Designing a minibinder against a PadR transcription regulator

The target was the transcription regulator PadR N-terminal domain-containing protein from Hyphomicrobiales.

Target sequence: MEDKHNGSQTSSSRRMLDSDELGLLLLLLIEGSDPRHGYDLIKEIKRRSGETYAPSSGIVYPRLALMMDQDLLQSSAPDVQKRAYHLTEQGMRHLEEHRDEAQGVLARIEALRFRGANVSAGPVGRAMQNLKTALGQQLAGDPPRELQLDVAEIIDEAVRKIERL

Starting binder sequence: GLSEEQRRHAMEIALVVAREEARELGPAGFRDELEYSAKENGPYFLEAFEYLARNADYYYAKYRQ

Computed backbone of the complex, before any changes:
Amino acid sequence: MEDKHNGSQTSSSRRMLDSDELGLLLLLLIEGSDPRHGYDLIKEIKRRSGETYAPSSGIVYPRLALMMDQDLLQSSAPDVQKRAYHLTEQGMRHLEEHRDEAQGVLARIEALRFRGANVSAGPVGRAMQNLKTALGQQLAGDPPRELQLDVAEIIDEAVRKIERL
Amino acid sequence: GLSEEQRRHAMEIALVVAREEARELGPAGFRDELEYSAKENGPYFLEAFEYLARNADYYYAKYRQ
């Protein structure tokens, strides 16, 4: 009951994003793609997360409709299930004004592929598994404080190098 | 208030949602998700999702098949 820092478990795979974050992610996915239907957007988010997250259709379809009302999106078909969404000129400007935030949301979604460091994540997943094994071996028992700080510094440096790629 | 066209549009969207959710969730989860959708999507969709949540057993049975 006190697993507040385990928000991903209590948030479920359907409620990870707030409505503004979901809106920006949807705009980003629609930009520069072939026309996308609402169901295709949900499946694309799921695919990019490594099948670990999909927003509920109960949040996605209403968000798309509201963004059409806000003139950020338009559609060429009346049937909701057959609608293909396009950015309007206003939608493109809105996305550009918030592009870094939108790309950050996408990066958080894509990072879910590496949670739990499973083998199905390819070479990065295998490297993560190796890291977890080394940490378990080096930090077993009551490791000295200095060892913990040394290991943390190594990991922090790896993060910095990855961020510069 | 909403126009007749707006109410029809909101219901159309809510019914698509219900159809998809009935295939993903059990009966209690289905009702809970419709109630959540009513709370989270603002006044344009409120009436439609509340109606579906009140009638969740009917729509679950209809779309689960």
């Amino acid at each position: 009951m006190e697993d507040k820092h385990n928000g991903s478990q209590t948030s479920s795979s359907r409620r990870m994003l707030d409505s503004d974050e979901l809106g920006l992610l949807l705009l980003l996915l629609i930009e520069g793609s072939d026309p996308r239907h609402g169901y295709d957007l949900i499946k694309e988010i799921k695919r990019r997360s490594g099948e670990t997250y999909a927003p509920s259709s109960g949040i996605v379809y209403p968000r798309l409709a509201l963004m059409m009302d806000q003139d950020l999106l338009q559609s060429s078909a009346p049937d909701v299930q057959k609608r293909a969404y396009h950015l309007t000129e206003q939608g493109m400007r809105h996305l550009e004004e918030h592009r870094d935030e939108a790309q950050g949301v996408l990066a958080r979604i894509e990072a879910l592929r590496f949670r739990g460091a499973n083998v199905s994540a390819g070479p990065v997943g295998r490297a993560m598994q190796n890291l977890k094994t080394a940490l378990g071996q080096q930090l077993a028992g009551d490791p000295p404080r200095e060892l913990q700080l040394d290991v943390a510094e190594i990991i922090d440096e790896a993060v910095r190098k990855i961020e510069r790629l | 208030g909403l126009s007749e066209e707006q109410r029809r549009h909101a219901m159309e969207i809510a019914l698509v949602v219900a159809r998809e959710e009935a295939r993903e969730l059990g009966p209690a989860g289905f009702r809970d998700e419709l109630e959540y959708s009513a709370k989270e999507n603002g006044p344009y969709f409120l009436e439609a999702f509340e109606y579906l949540a009140r009638n969740a057993d009917y729509y679950y049975a209809k779309y689960r098949q």

All structures and binding effects here were computed rather than measured, and may be mistaken.

The first design changed S to L at position 37, in the binder's second helix, and came out behind the starting sequence in the prediction. Serine had only grazed the target's G58, whereas leucine packed against it. New contacts formed elsewhere, but the binder's E21 lost its salt bridge to the target's R14 and its hydrogen bonds to S57. The larger side chain probably shifted how the binder sat.

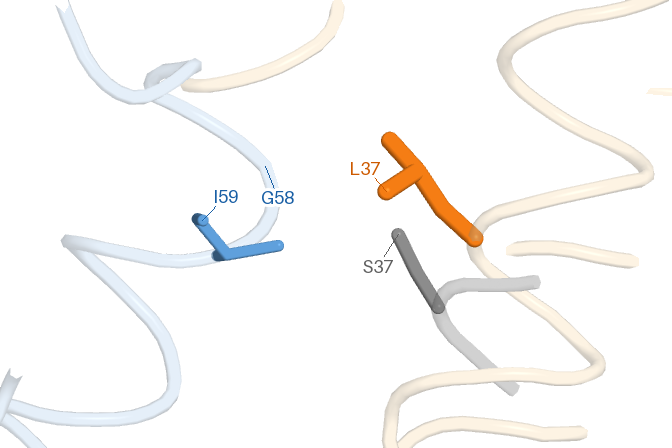
S to L at position 37 beside target G58 and I59, with the old side chain gray, the new one orange and target residues blue. Only one of the repeated predictions is pictured each time, with dashes for its possible hydrogen bonds; the description keeps to bonds found in a majority of the models.

Changing F to I at position 45, in the third helix, also left the design behind in the prediction. Phenylalanine had spanned the target's P62 and L66, while the shorter, branched isoleucine reached only P62. Salt bridges to the target's R14 and R15 also rearranged. Poorer coverage of the hydrophobic patch was the likely cost.

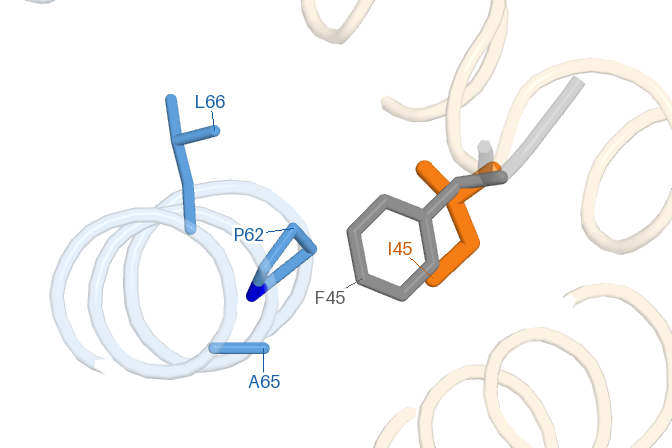
F to I at position 45, with target P62, A65 and L66.

With N to D at position 41, in the second helix, the design came out far behind in the prediction. Asparagine had hydrogen-bonded to the backbone of the target's G58 and rested on P62. The aspartate version could not be placed reliably on the target. Aspartate lacks the amide's hydrogen-bond donor, and its charge may have been costly to bury.

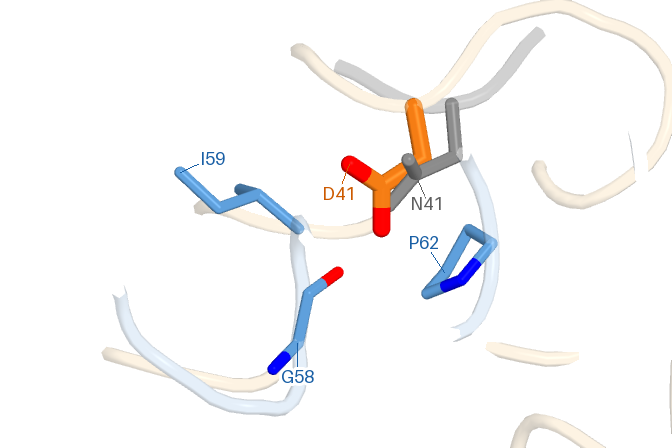
N to D at position 41, with target G58, I59 and P62.

F to L at position 45 put the design far behind in the prediction. No dependable arrangement of the complex emerged, so leucine's contacts could not be read. Together with the isoleucine result, this suggested that the target's P62 and L66 needed the ring's broad, flat surface, beyond mere hydrophobicity.

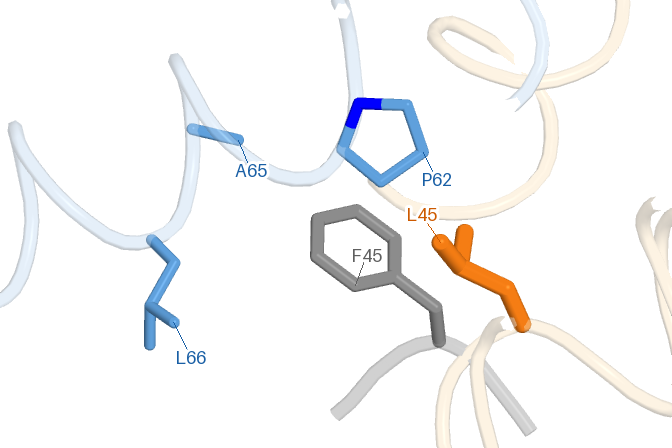
F to L at position 45, with target P62, A65 and L66.

The next design, G to E at position 29 in the second helix, came out ahead in the prediction and became the parent sequence. Neither residue touched the target consistently, and the binder's E33 lost a hydrogen bond to the target's S56, so the contacts did not explain the gain. Replacing a flexible glycine may have steadied the helix.

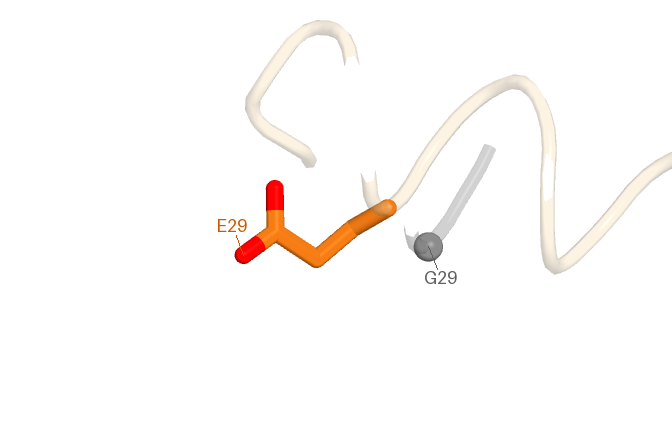
G to E at position 29, with no target residue close enough to draw.

Y to K at position 44, in the third helix, moved the design ahead in the prediction and was carried forward. Tyrosine had made no lasting contact, but lysine formed a salt bridge with the target's D69. Its long, positive side chain apparently put an idle position to use.

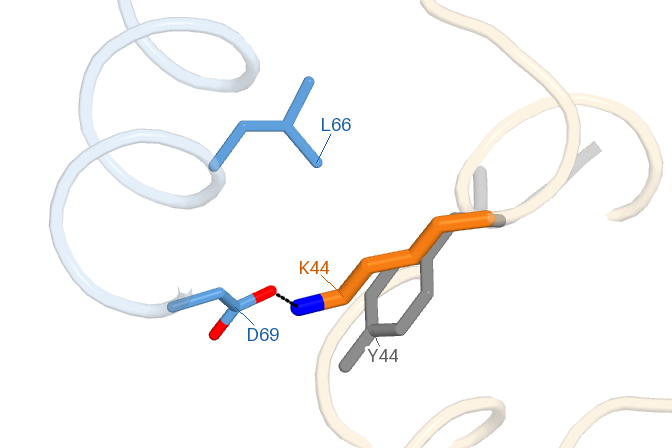
Y to K at position 44, with target L66 and D69.

After I to V at position 13, in the first helix, the prediction was level with the parent sequence, which was retained. Valine packed against the target's Y61, P62 and V80 just as isoleucine had, so the extra carbon seemed dispensable.

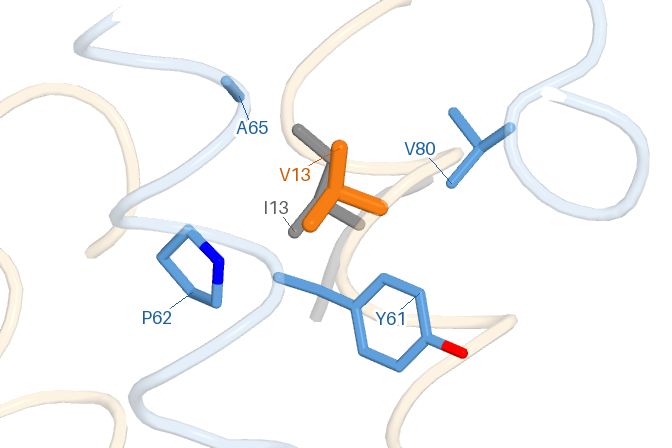
I to V at position 13, with target Y61, P62, A65 and V80.

Changing H to E at position 9, in the first helix, brought the design out ahead in the prediction, making it the new parent sequence. Histidine had only brushed the target's A65 and R83. Glutamate formed a salt bridge with R83, which seemingly outweighed sitting near the like charge of the target's D69.

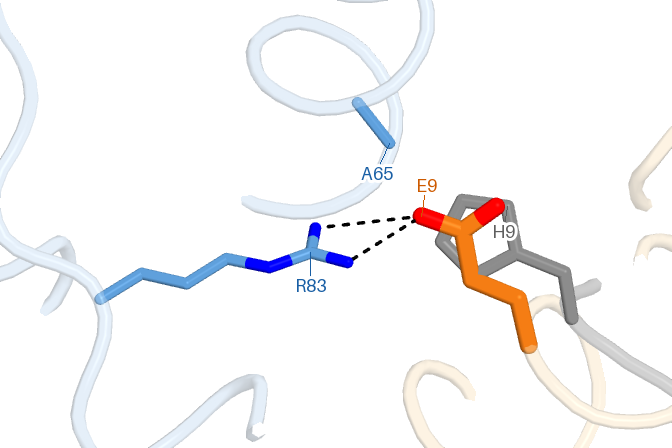
H to E at position 9, with target A65 and R83.

The design with S to A at position 37 came out about even in the prediction and was not kept. In the parent sequence, serine now packed on the target's G58 and hydrogen-bonded to its backbone. Alanine preserved only the packing. Given the leucine result, small size appeared to matter more here than the hydroxyl.

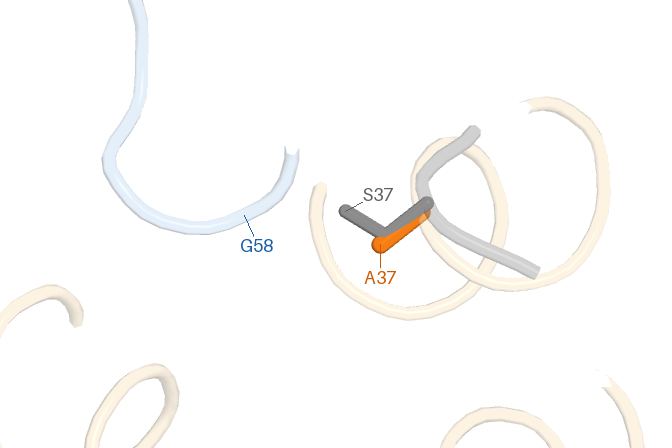
S to A at position 37, with target G58.

E to Y at position 20, in the first helix, made no real difference in the prediction, and the parent sequence stood. Glutamate had lain against the target's Y39 and Y61, hydrogen-bonding to the latter. Tyrosine gave up that bond and extended the packing to S57, perhaps an even trade.

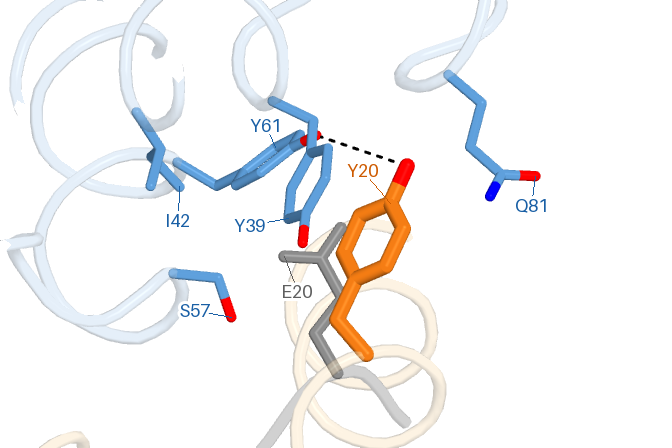
E to Y at position 20, with target Y39, I42, S57, Y61 and Q81.

E to R at position 20 likewise tied with the parent sequence in the prediction and was set aside. Arginine reproduced both the packing on the target's Y39 and Y61 and the hydrogen bond to Y61. The sign of the charge seemed unimportant beside these uncharged rings.

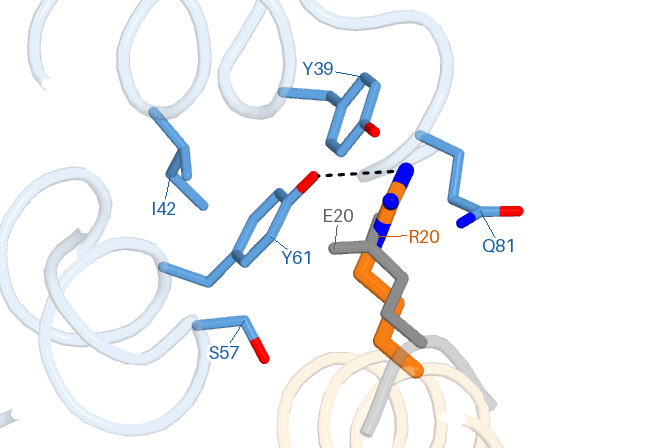
E to R at position 20, with target Y39, I42, S57, Y61 and Q81.

N to W at position 41 sent the design far behind in the prediction. Tryptophan still hydrogen-bonded to the target's G58 backbone and packed on P62, and it also reached S19, I59, R63 and L66. However, the binder's Y36 came away from I59, and its S37 from G58. The bulky ring probably wedged the second helix out of its close fit.

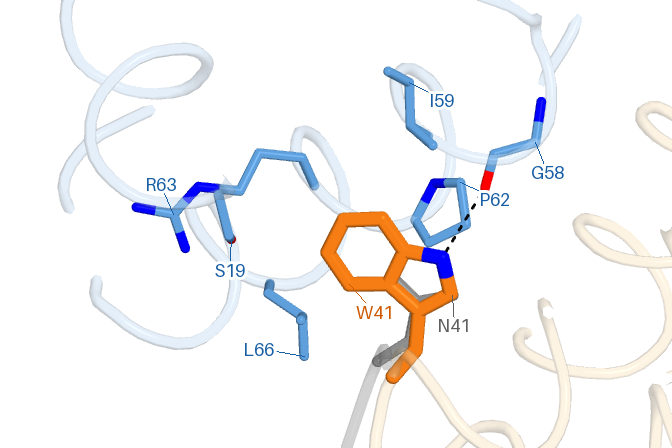
N to W at position 41, with target S19, G58, I59, P62, R63 and L66.

For E to D at position 20, the prediction was essentially unchanged, as was the parent sequence. The shorter aspartate lost glutamate's packing and hydrogen bond, only skimming the target's S57 and Y61. That this cost so little suggested the position contributed less than its contacts implied.

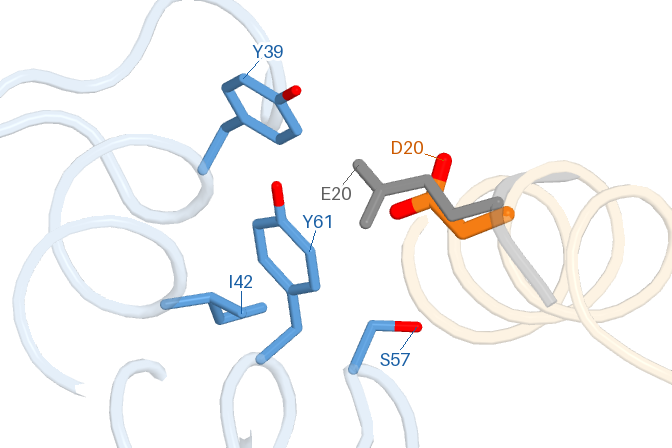
E to D at position 20, with target Y39, I42, S57 and Y61.

V to Y at position 16, in the first helix, came out neither ahead nor behind in the prediction and was not adopted. Like valine, tyrosine packed on the target's Y61, V80 and Q81. The binder's E12 lost its hydrogen bond to V80, and its E20 lost contact with Y61. There seemed to be room for a ring, but no net benefit.

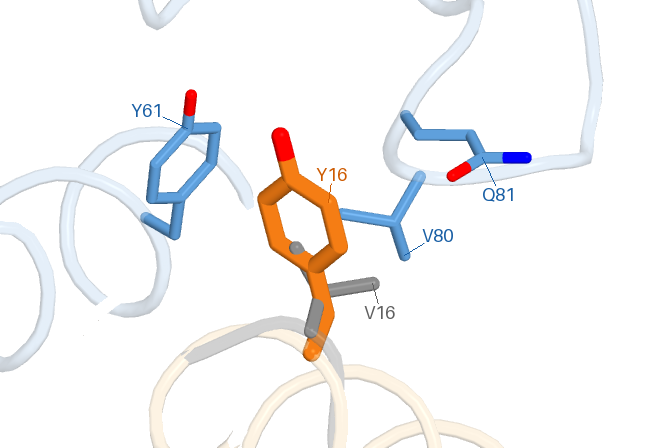
V to Y at position 16, with target Y61, V80 and Q81.

The design carrying E to F at position 20 finished level in the prediction, so glutamate stayed. Phenylalanine lacked the hydrogen bond but packed on the target's Y39, S57 and Y61, as tyrosine had. The position appeared indifferent to both charge and aromatic character.

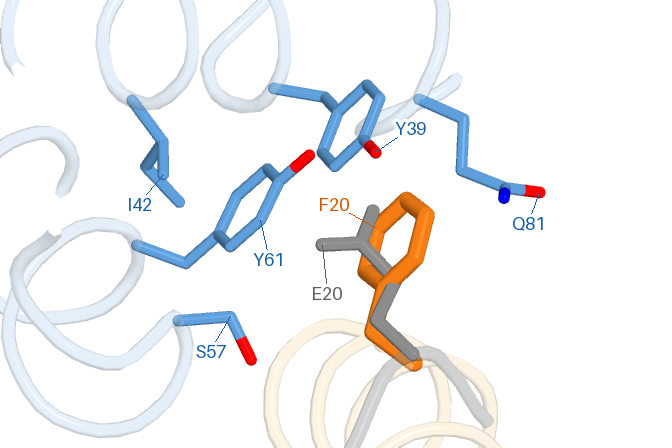
E to F at position 20, with target Y39, I42, S57, Y61 and Q81.

E to Q at position 12, in the first helix, also drew even in the prediction and was not carried forward. Glutamate had packed on the target's V80 and hydrogen-bonded to its backbone, while lying near the negative D79. Glutamine removed that repulsion but hardly reached V80, and the effects may have cancelled.

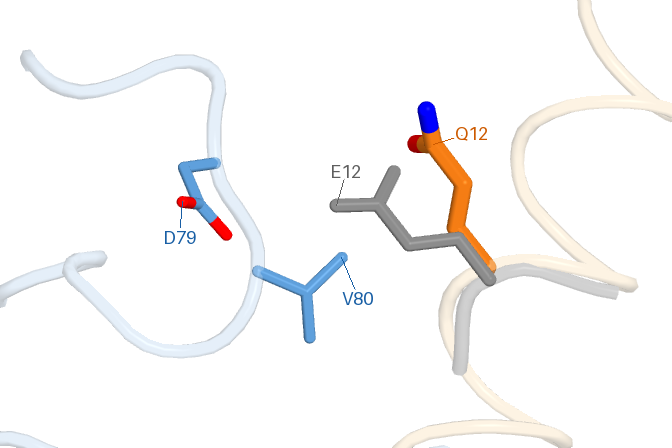
E to Q at position 12, with target D79 and V80.

With V to Y at position 17, in the first helix, the design fell far behind in the prediction. Valine had nestled against the target's S57, G58 and Y61, whereas tyrosine touched only G58. The binder's V16 also lost its packing on V80, its E20 the packing on Y61, and its E21 the hydrogen bond to the S57 backbone. The ring was probably too large and pushed the helix away.

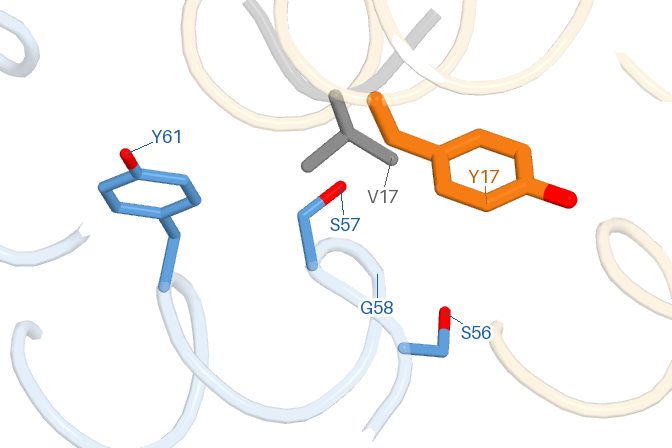
V to Y at position 17, with target S56, S57, G58 and Y61.

The best design combined G to E at position 29, Y to K at position 44 and H to E at position 9. It came out far ahead of the starting sequence in the prediction, with a confidently modelled interface.

Final binder sequence: GLSEEQRREAMEIALVVAREEARELGPAEFRDELEYSAKENGPKFLEAFEYLARNADYYYAKYRQ

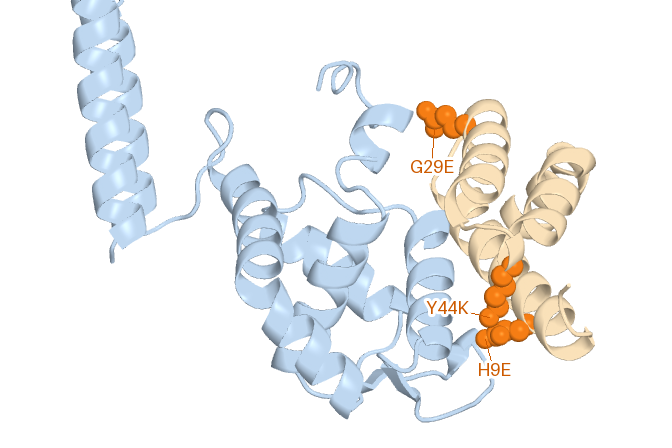
The final complex, with the target pale blue, the binder pale orange and the side chains that differ from the start as orange spheres.

Against this target, the predictions favored a close fit along its S57 to L66 stretch. On the binder, that meant compact valine at 17, serine or alanine at 37, asparagine at 41 for the target's G58 backbone, and phenylalanine at 45 over P62 and L66. Isoleucine or valine served at binder position 13. The binder's Y36 and F49 added packing, and its E21 and E33 paired with target arginines, though these were never varied.

Around that core, the predictions favored complementary charges where the binder had made little contact: glutamate at 9 for the target's R83, and lysine at 44 for its D69. They also preferred glutamate to glycine at 29, away from the target. Binder positions 12, 16 and 20 tolerated the changes tried without gaining from them. The changes to avoid were added bulk at 17, 37 or 41, aspartate at 41, and an aliphatic side chain in place of the ring at 45.